Client: The target is the chemotaxis protein CheW from Eubacteriales: MGSSINDVNILIDNTSPEEIENKYLTFFCDEQLFGISIAHVVQIVGMQKITAIPESPDYMKGIINLRGNIIPVIDTRVRLKKHQITYDERTCIIISTIGDLTTGLIVDGVDEVINVEKGVIIPTPKSATDTANQYVSGVVTLGNKTILIMDIQKMFTKSEIEQISQ

The starting minibinder is: GRRYEIKPSGNGILTIRIKFSKKVDPDKIIEAVEEVLEKNGQTVLESKRLSKYSVKIIVFQRKPIDKELAEKLLEVTDEILNQ

Computed backbone of the complex, before any changes:
């Protein structure tokens, strides 16, 4: 066979939290740019067939079956109290891990992965009266982009996830 | 010889460590490996030379990294070493 006299060793492994601590995935929601820590992101997929769950909150679109895994998904626009749109080819589901569960976040589209040092993030006031901002932990400006940093763990409660996983 | 190991993935962000036995400009390895990764459904987040004999690439996995891709990475690395 084609032979090589060189030794080459490739190890493919999980990235440590320290190596991704400052990395964020940016995405669009209602023409606003948001960022989430990439440490929580498992996968990004296009829209899947969603099975609705009767009597669920309006932001809880239902479940998807991704290669045999049942994953609850929410609509980010609706969760943030924004008007729902018709999904198109740019619409994506960000598959994330929250504790032991895998969940999905429907977004208008993904943008890029950026590096953001923690000290550069300007915290949002906790006493703000805008309830739509309760999921946003800070703001960063990168070039001409303003990015709202979202805490994805606050987008889902244990009770919301448990209602679907019954 | 050439070998690879793919450990179980937990969060879709993988570190690819490549060690090789011949001194070469590590940036040549990085460039060739990045091209293979991008063409095969991965998004490169960071590439770093660790030494004259090793590099590290962090990827966001858009498609599962499988045996075929690992073998392509071995092949392209070996080709650079043989220049």
């Amino acid at each position: 066979m084609g032979s090589s006299i060189n030794d080459v060793n490739i190890l493919i492994d999980n990235t440590s939290p320290e190596e991704i601590e400052n990395k964020y995935l940016t995405f669009f929601c209602d023409e606003q740019l948001f960022g989430i820590s990439i440490a929580h992101v498992v996968q990004i997929v296009g829209m899947q067939k969603i099975t609705a769950i009767p009597e669920s909150p309006d932001y809880m679109k239902g479940i998807i079956n991704l290669r045999g895994n049942i994953i609850p998904v929410i609509d980010t626009r609706v969760r943030l109290k924004k008007h729902q749109i018709t999904y198109d080819e740019r619409t994506c589901i960000i598959i994330s891990t929250i504790g032991d569960l895998t969940t999905g976040l429907i977004v208008d589209g993904v943008d890029e992965v950026i590096n953001v040092e923690k000290g550069v993030i300007i915290p949002t006031p906790k006493s703000a009266t805008d309830t739509a901002n309760q999921y946003v932990s800070g703001v960063v400006t990168l070039g001409n982009k303003t990015i709202l940093i979202m805490d994805i763990q606050k987008m889902f409660t244990k009770s919301e996830i448990e209602q679907i996983s019954q | 010889g050439r070998r690879y190991e793919i450990k179980p993935s937990g969060n879709g962000i993988l570190t690819i460590r490549i060690k090789f036995s011949k001194k070469v400009d590590p940036d040549k390895i990085i460039e060739a490996v990045e091209e293979v990764l991008e063409k095969n459904g991965q998004t490169v987040l960071e590439s770093k030379r660790l030494s004259k004999y090793s590099v590290k690439i962090i990827v966001f996995q858009r498609k599962p990294i499988d045996k075929e891709l690992a073998e392509k990475l071995l092949e392209v690395t070996d080709e650079i070493l043989n220049q």

Consultant: All structures and outcomes here are computed predictions, untested by experiment.

Client: Binder Leu73, in helix 2, only grazes target Ile10. Does p.Leu73Met leave affinity intact?

Consultant: Yes, predicted affinity is about the same. Methionine brushes target Ile10 and Ile12, probably too lightly to matter. The starting binder remains the parent, meaning the best design so far.

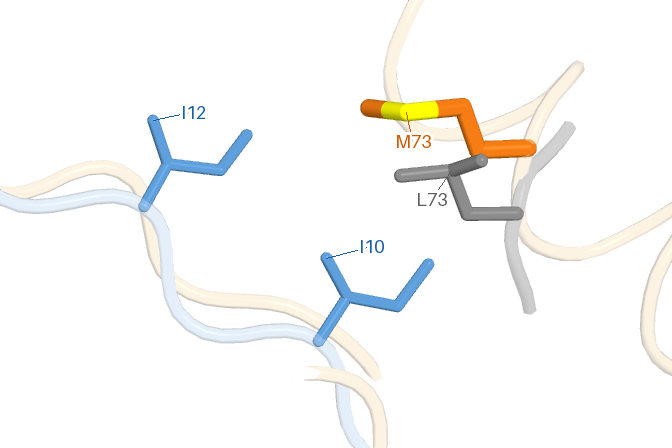
The p.Leu73Met swap, with the old side chain gray, the new one orange, and target Ile10 and Ile12 blue. In every panel, a dashed line is a polar contact in that particular model; the text follows the consensus of the predictions, so the two can differ.

Client: Binder Glu5 and Leu14 rest on target Leu11 and Ile12 respectively, Glu46 skims target Lys23, and Phe60 covers target Ile38, Val41, Gln43 and Ile44. Should I prioritize p.Glu5Tyr, p.Leu14Met, p.Glu46Gln and p.Phe60Tyr together?

Consultant: No, predicted binding falls, so the parent stays. No reliable bound arrangement emerges, leaving the cause open.

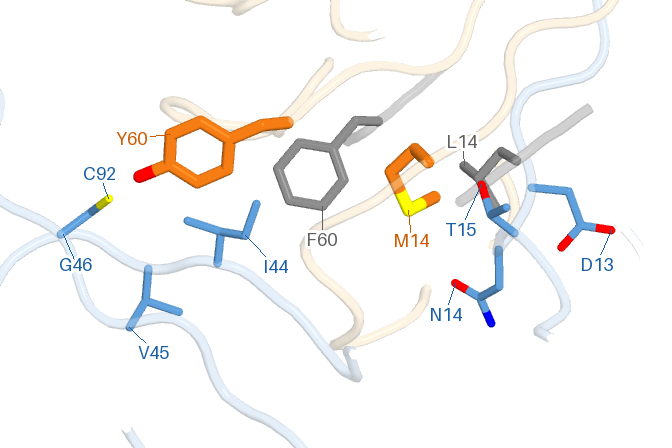
The p.Phe60Tyr and p.Leu14Met swaps, with target Asp13, Asn14, Thr15 and Ile44.

Client: Binder Leu74, in helix 2, sits against target Val8 and Ile10. Does affinity survive p.Leu74His?

Consultant: Yes, it is predicted to hold, and the parent stays. Histidine keeps both contacts and hydrogen-bonds to Val8's backbone. Binder Gly1 loses its hydrogen bonds to the target, perhaps offsetting that.

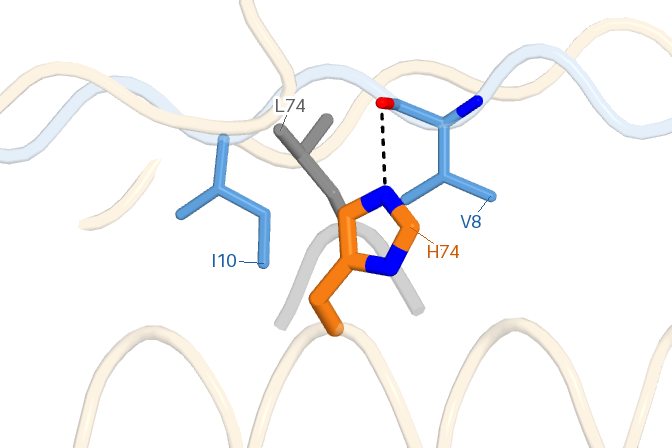
The p.Leu74His swap, with target Val8 and Ile10.

Client: In the binder's strands, Arg3 pairs with the target backbone and leans on its Asn9, Leu45 touches target Lys23 and Val113, and Ile58 touches target Thr15 and Glu19. Gain, loss or no change from p.Arg3His, p.Leu45Ile and p.Ile58Leu?

Consultant: A predicted gain, making this the parent. Binder His3 keeps the backbone pairing, Ile45 meets target Ile38 and Val113, and Leu58 meets target Thr15 and Lys23. The reshaped hydrophobic side chains may fit better, but no swap can be credited alone.

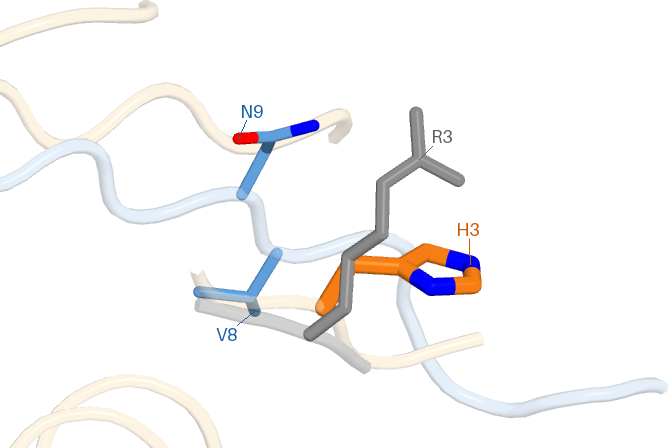
The p.Arg3His swap, with target Val8 and Asn9.

Client: In the binder's first loop, Asn11 has no lasting contact and Gly12 grazes target Val42. Do p.Asn11His and p.Gly12Pro leave affinity intact?

Consultant: Predicted affinity actually increases, and both carry forward. Binder His11 hydrogen-bonds to target Val41's backbone, while Pro12 lies against target Val41 and Ile44. Proline may stiffen the loop and position the histidine, though their effects are not separated.

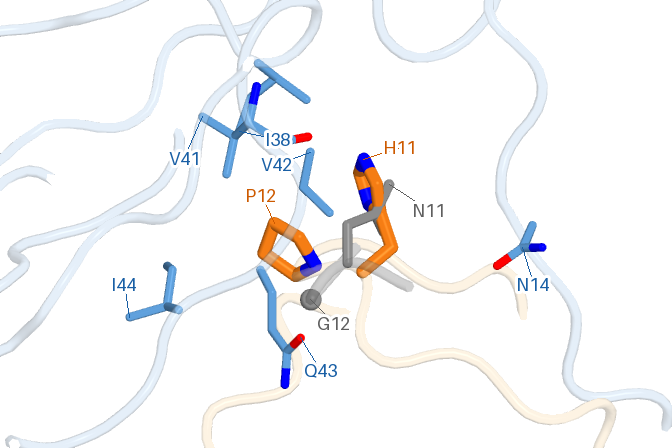
The p.Asn11His and p.Gly12Pro swaps near target Val41, Val42 and Ile44, with the old binder overlaid on the new pose.

Client: Binder Lys7, in that loop, pairs backbones with target Ile12, touches target Leu11 and forms a salt bridge with target Asp13. Should I prioritize p.Lys7Pro?

Consultant: No, predicted binding falls, so keep the parent. Proline touches target Ile12 and Asp13, but the backbone bond goes, as does binder Ile6's contact with target Ile12. Proline has no amide hydrogen to donate, which likely explains it.

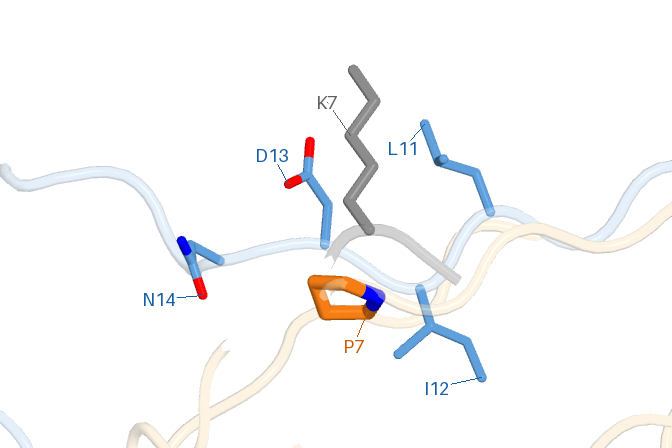
The p.Lys7Pro swap, with target Leu11 through Asn14.

Client: Binder loop residue Gly10 skims target Val42 and Gln43. Is p.Gly10Thr an improvement?

Consultant: Yes, a predicted improvement, and the new parent. Threonine settles against target Gln43, while binder Thr15 and Arg17 gain a hydrogen bond and a salt bridge to target Glu19. Other polar contacts go, but replacing flexible glycine may steady the loop.

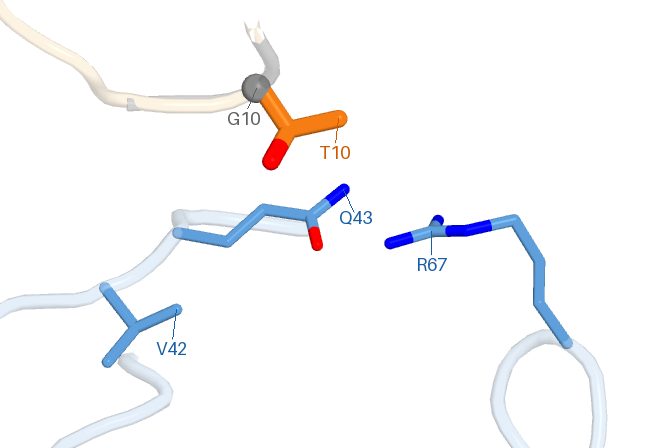
The p.Gly10Thr swap, with target Val42, Gln43 and Arg67.

Client: Binder Arg17 has that salt bridge, Leu58 touches target Glu19 and Lys23, and helical Thr77 touches target Val8. Gain, loss or no change from p.Arg17His, p.Leu58Asn and p.Thr77Met?

Consultant: A large predicted loss, so none is kept. Binder His17 retains backbone pairing but lacks the bridge, Asn58 hardly reaches the target, and Met77 still meets target Val8. Losing both charge pairing and packing around target Glu19 is a plausible cause.

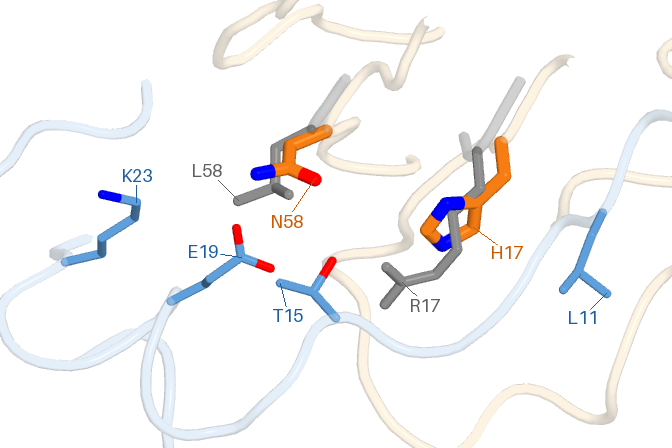
The p.Arg17His and p.Leu58Asn swaps, with target Leu11, Thr15, Glu19 and Lys23.

Client: Binder loop residue Ser9 hydrogen-bonds to target Asn14, and Ile13, in strand 2, nestles among target Thr15, Ile20, Ile38 and Val113. Do p.Ser9Leu and p.Ile13Val preserve affinity?

Consultant: No, predicted affinity drops, and the parent stands. Leucine trades the hydrogen bond for contact with target Ile12 and Asp13, and valine misses target Val113. Neighbouring loop contacts rearrange, which may be costly, but this design alone cannot assign blame.

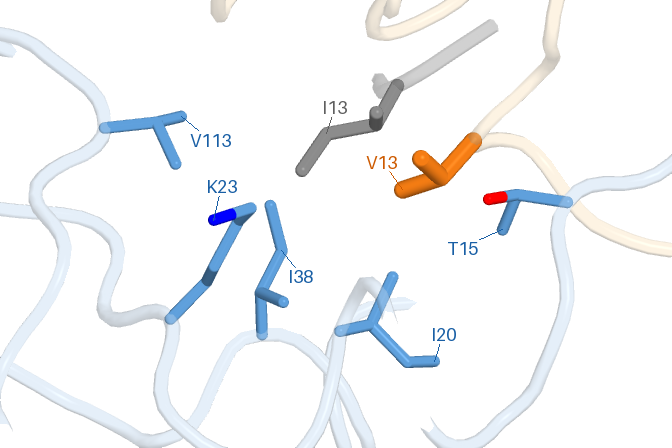
The p.Ile13Val swap, with target Thr15, Ile20, Ile38 and Val113.

Client: Binder Lys7 now lacks its salt bridge but still pairs with target Ile12. Is p.Lys7Pro worth prioritizing on this parent?

Consultant: No, modelled binding falls again, and lysine stays. Proline touches target Ile12 and Asp13 without the pairing. With no bridge to lose, the backbone explanation looks stronger.

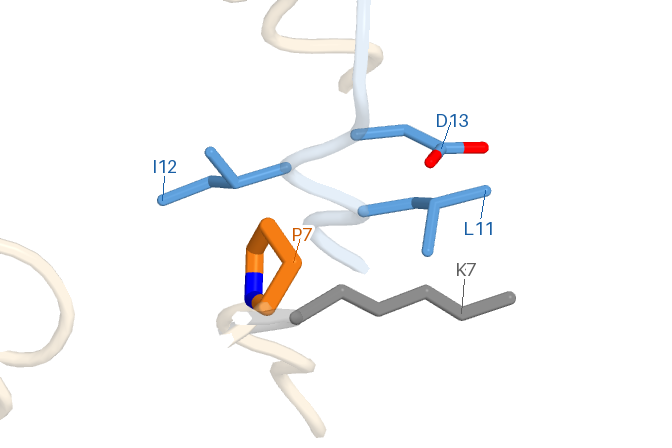
The p.Lys7Pro swap, with target Leu11, Ile12 and Asp13.

Client: That lysine also lies along target Leu11 and Asp13. Does p.Lys7Arg improve binding?

Consultant: No, predicted binding is neither better nor worse, so the parent stays. Arginine keeps those contacts and the pairing, and adds a salt bridge to target Asp13, which apparently counts for little.

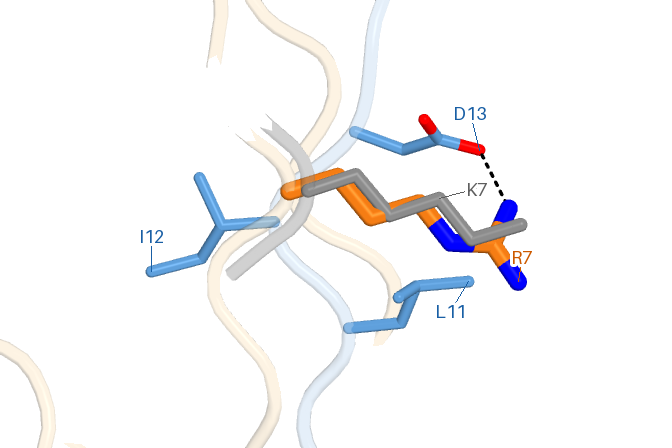
The p.Lys7Arg swap, with target Leu11, Ile12 and Asp13.

Client: Binder Tyr4 rests on target Ile10, which binder Leu73 grazes. Binder Glu46 bridges to target Lys23, and loop residue Arg62 hydrogen-bonds to target Asp111's backbone. Gain, loss or no change from p.Tyr4Phe, p.Glu46Ala, p.Arg62Phe and p.Leu73Trp?

Consultant: A large predicted loss, and all are dropped. The binder's placement is too uncertain for contacts to explain why.

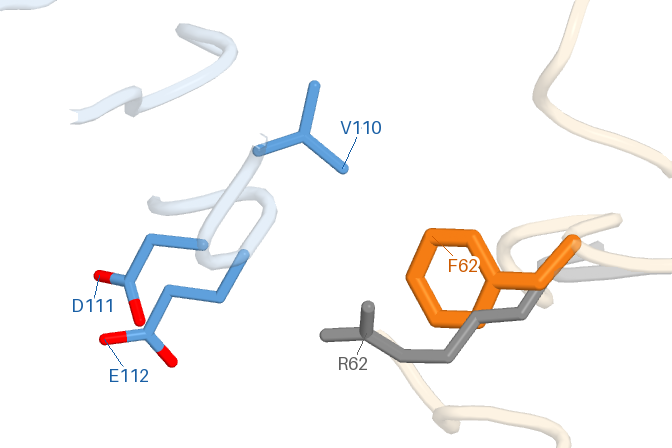
The p.Arg62Phe swap near target Val110, Asp111 and Glu112, with the variant overlaid on the earlier design's pose.

Client: With binder Arg62 still bonded to target Asp111, and binder Leu73 near target Ile10, do p.Arg62Met and p.Leu73Met leave affinity intact?

Consultant: No, predicted affinity drops sharply, and the parent stands. Binder Met62 lies on target Gln43 and Ile44, Met73 remains peripheral, and Ser9, Thr10 and His11 lose contacts. Since p.Leu73Met is neutral in the starting binder, p.Arg62Met may be unsettling the first loop in this context.

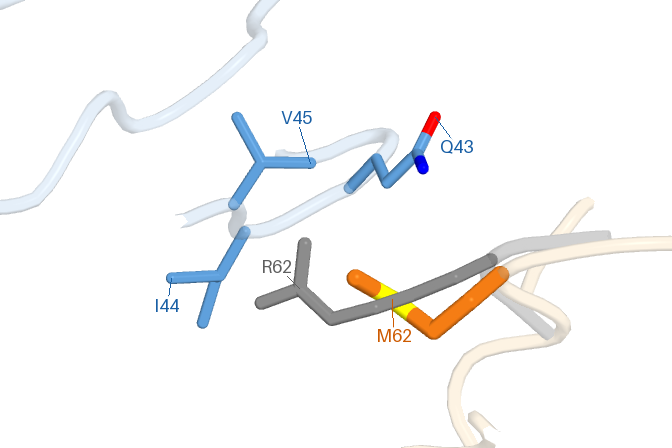
The p.Arg62Met swap near target Gln43, Ile44 and Val45, with the old binder overlaid on the new pose.

Client: Binder Ile13 still touches target Thr15, Ile20, Ile38 and Val113. Should I prioritize p.Ile13Val alone?

Consultant: Yes, predicted binding rises, and this becomes the parent. Valine keeps all but target Ile20, so the contacts do not explain the gain. The earlier paired loss now points to p.Ser9Leu, alone or through its interplay with valine.

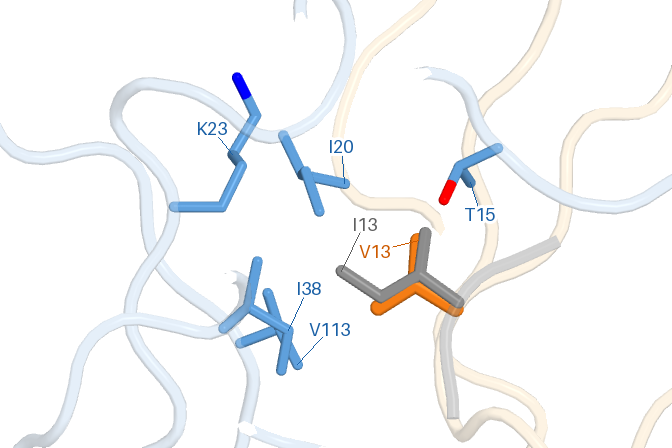
The p.Ile13Val swap, with target Thr15, Ile20, Ile38 and Val113.

Client: Binder His11 hydrogen-bonds to target Val41's backbone. Does p.His11Tyr represent an improvement?

Consultant: No, a large predicted regression, so histidine stays. Tyrosine loses that bond and merely brushes target Asn14 and Thr15. Binder Pro12 also leaves target Ile44, and binder Arg17 loses its salt bridge. The larger ring probably cannot reproduce histidine's bonding geometry.

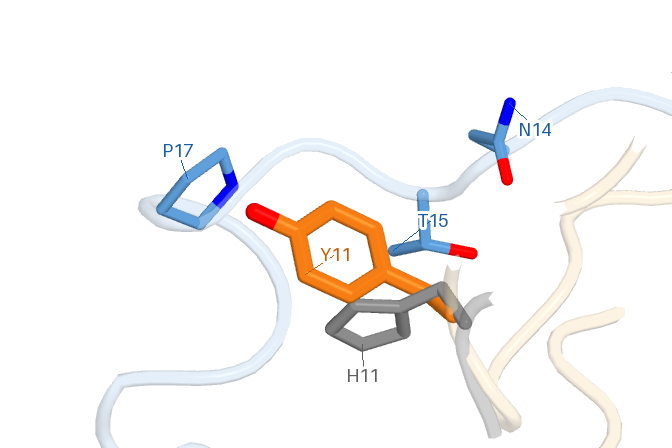
The p.His11Tyr swap near target Asn14, Thr15 and Pro17, with the old binder overlaid on the new pose.

Client: Binder loop residue Ser21 hydrogen-bonds to target Asp7, and Thr43, in strand 3, has no stable partner. Binder Arg62 still holds target Asp111, and Leu73 skims target Ile10. Gain, loss or no change from p.Ser21Asn, p.Thr43Met, p.Arg62Met and p.Leu73Met?

Consultant: A predicted gain, and all are kept. Binder Asn21 holds target Asp7 and reaches target Asn6, Met43 covers target Leu25 and Glu112, Met62 meets target Ile44, and Met73 stays marginal. The added packing, or the inherited Val13, may explain why the previously costly methionine pair is now tolerated.

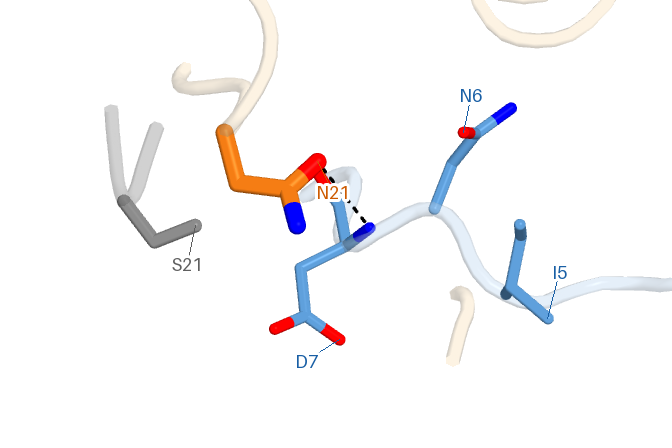
The p.Ser21Asn swap, with target Ile5, Asn6 and Asp7.

Client: Which design is best overall?

Consultant: That last one, predicted to bind far better than the start: GRHYEIKPSTHPVLTIRIKFNKKVDPDKIIEAVEEVLEKNGQMVIESKRLSKYSVKILVFQMKPIDKELAEKMLEVTDEILNQ

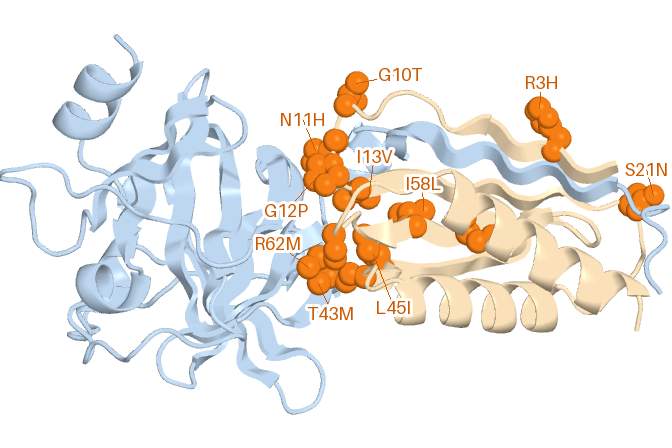
The final complex, with the target pale blue, the binder pale orange, and side chains that differ from the start as orange spheres.

Client: What does this target want from a binder?

Consultant: The predictions favor two binder strands pairing backbones along target Asn6 to Asp13. Hydrophobic side chains at binder positions 4, 6, 14, 16, 18 and 74 cover target Val8, Ile10 and Ile12, though histidine is tolerated at 74. Binder Val13, Ile45 and Phe60 cover the nonpolar surface around target Ile38, with Met43 reaching target Leu25.

In the binder's first loop, they favor lysine or arginine at 7, serine at 9, threonine at 10, and histidine with proline at 11 and 12. They disfavor proline at 7, tyrosine at 11, probably leucine at 9, and giving up charge pairing and packing together around target Glu19. Methionine at binder position 62 is supported only alongside the final design's other swaps.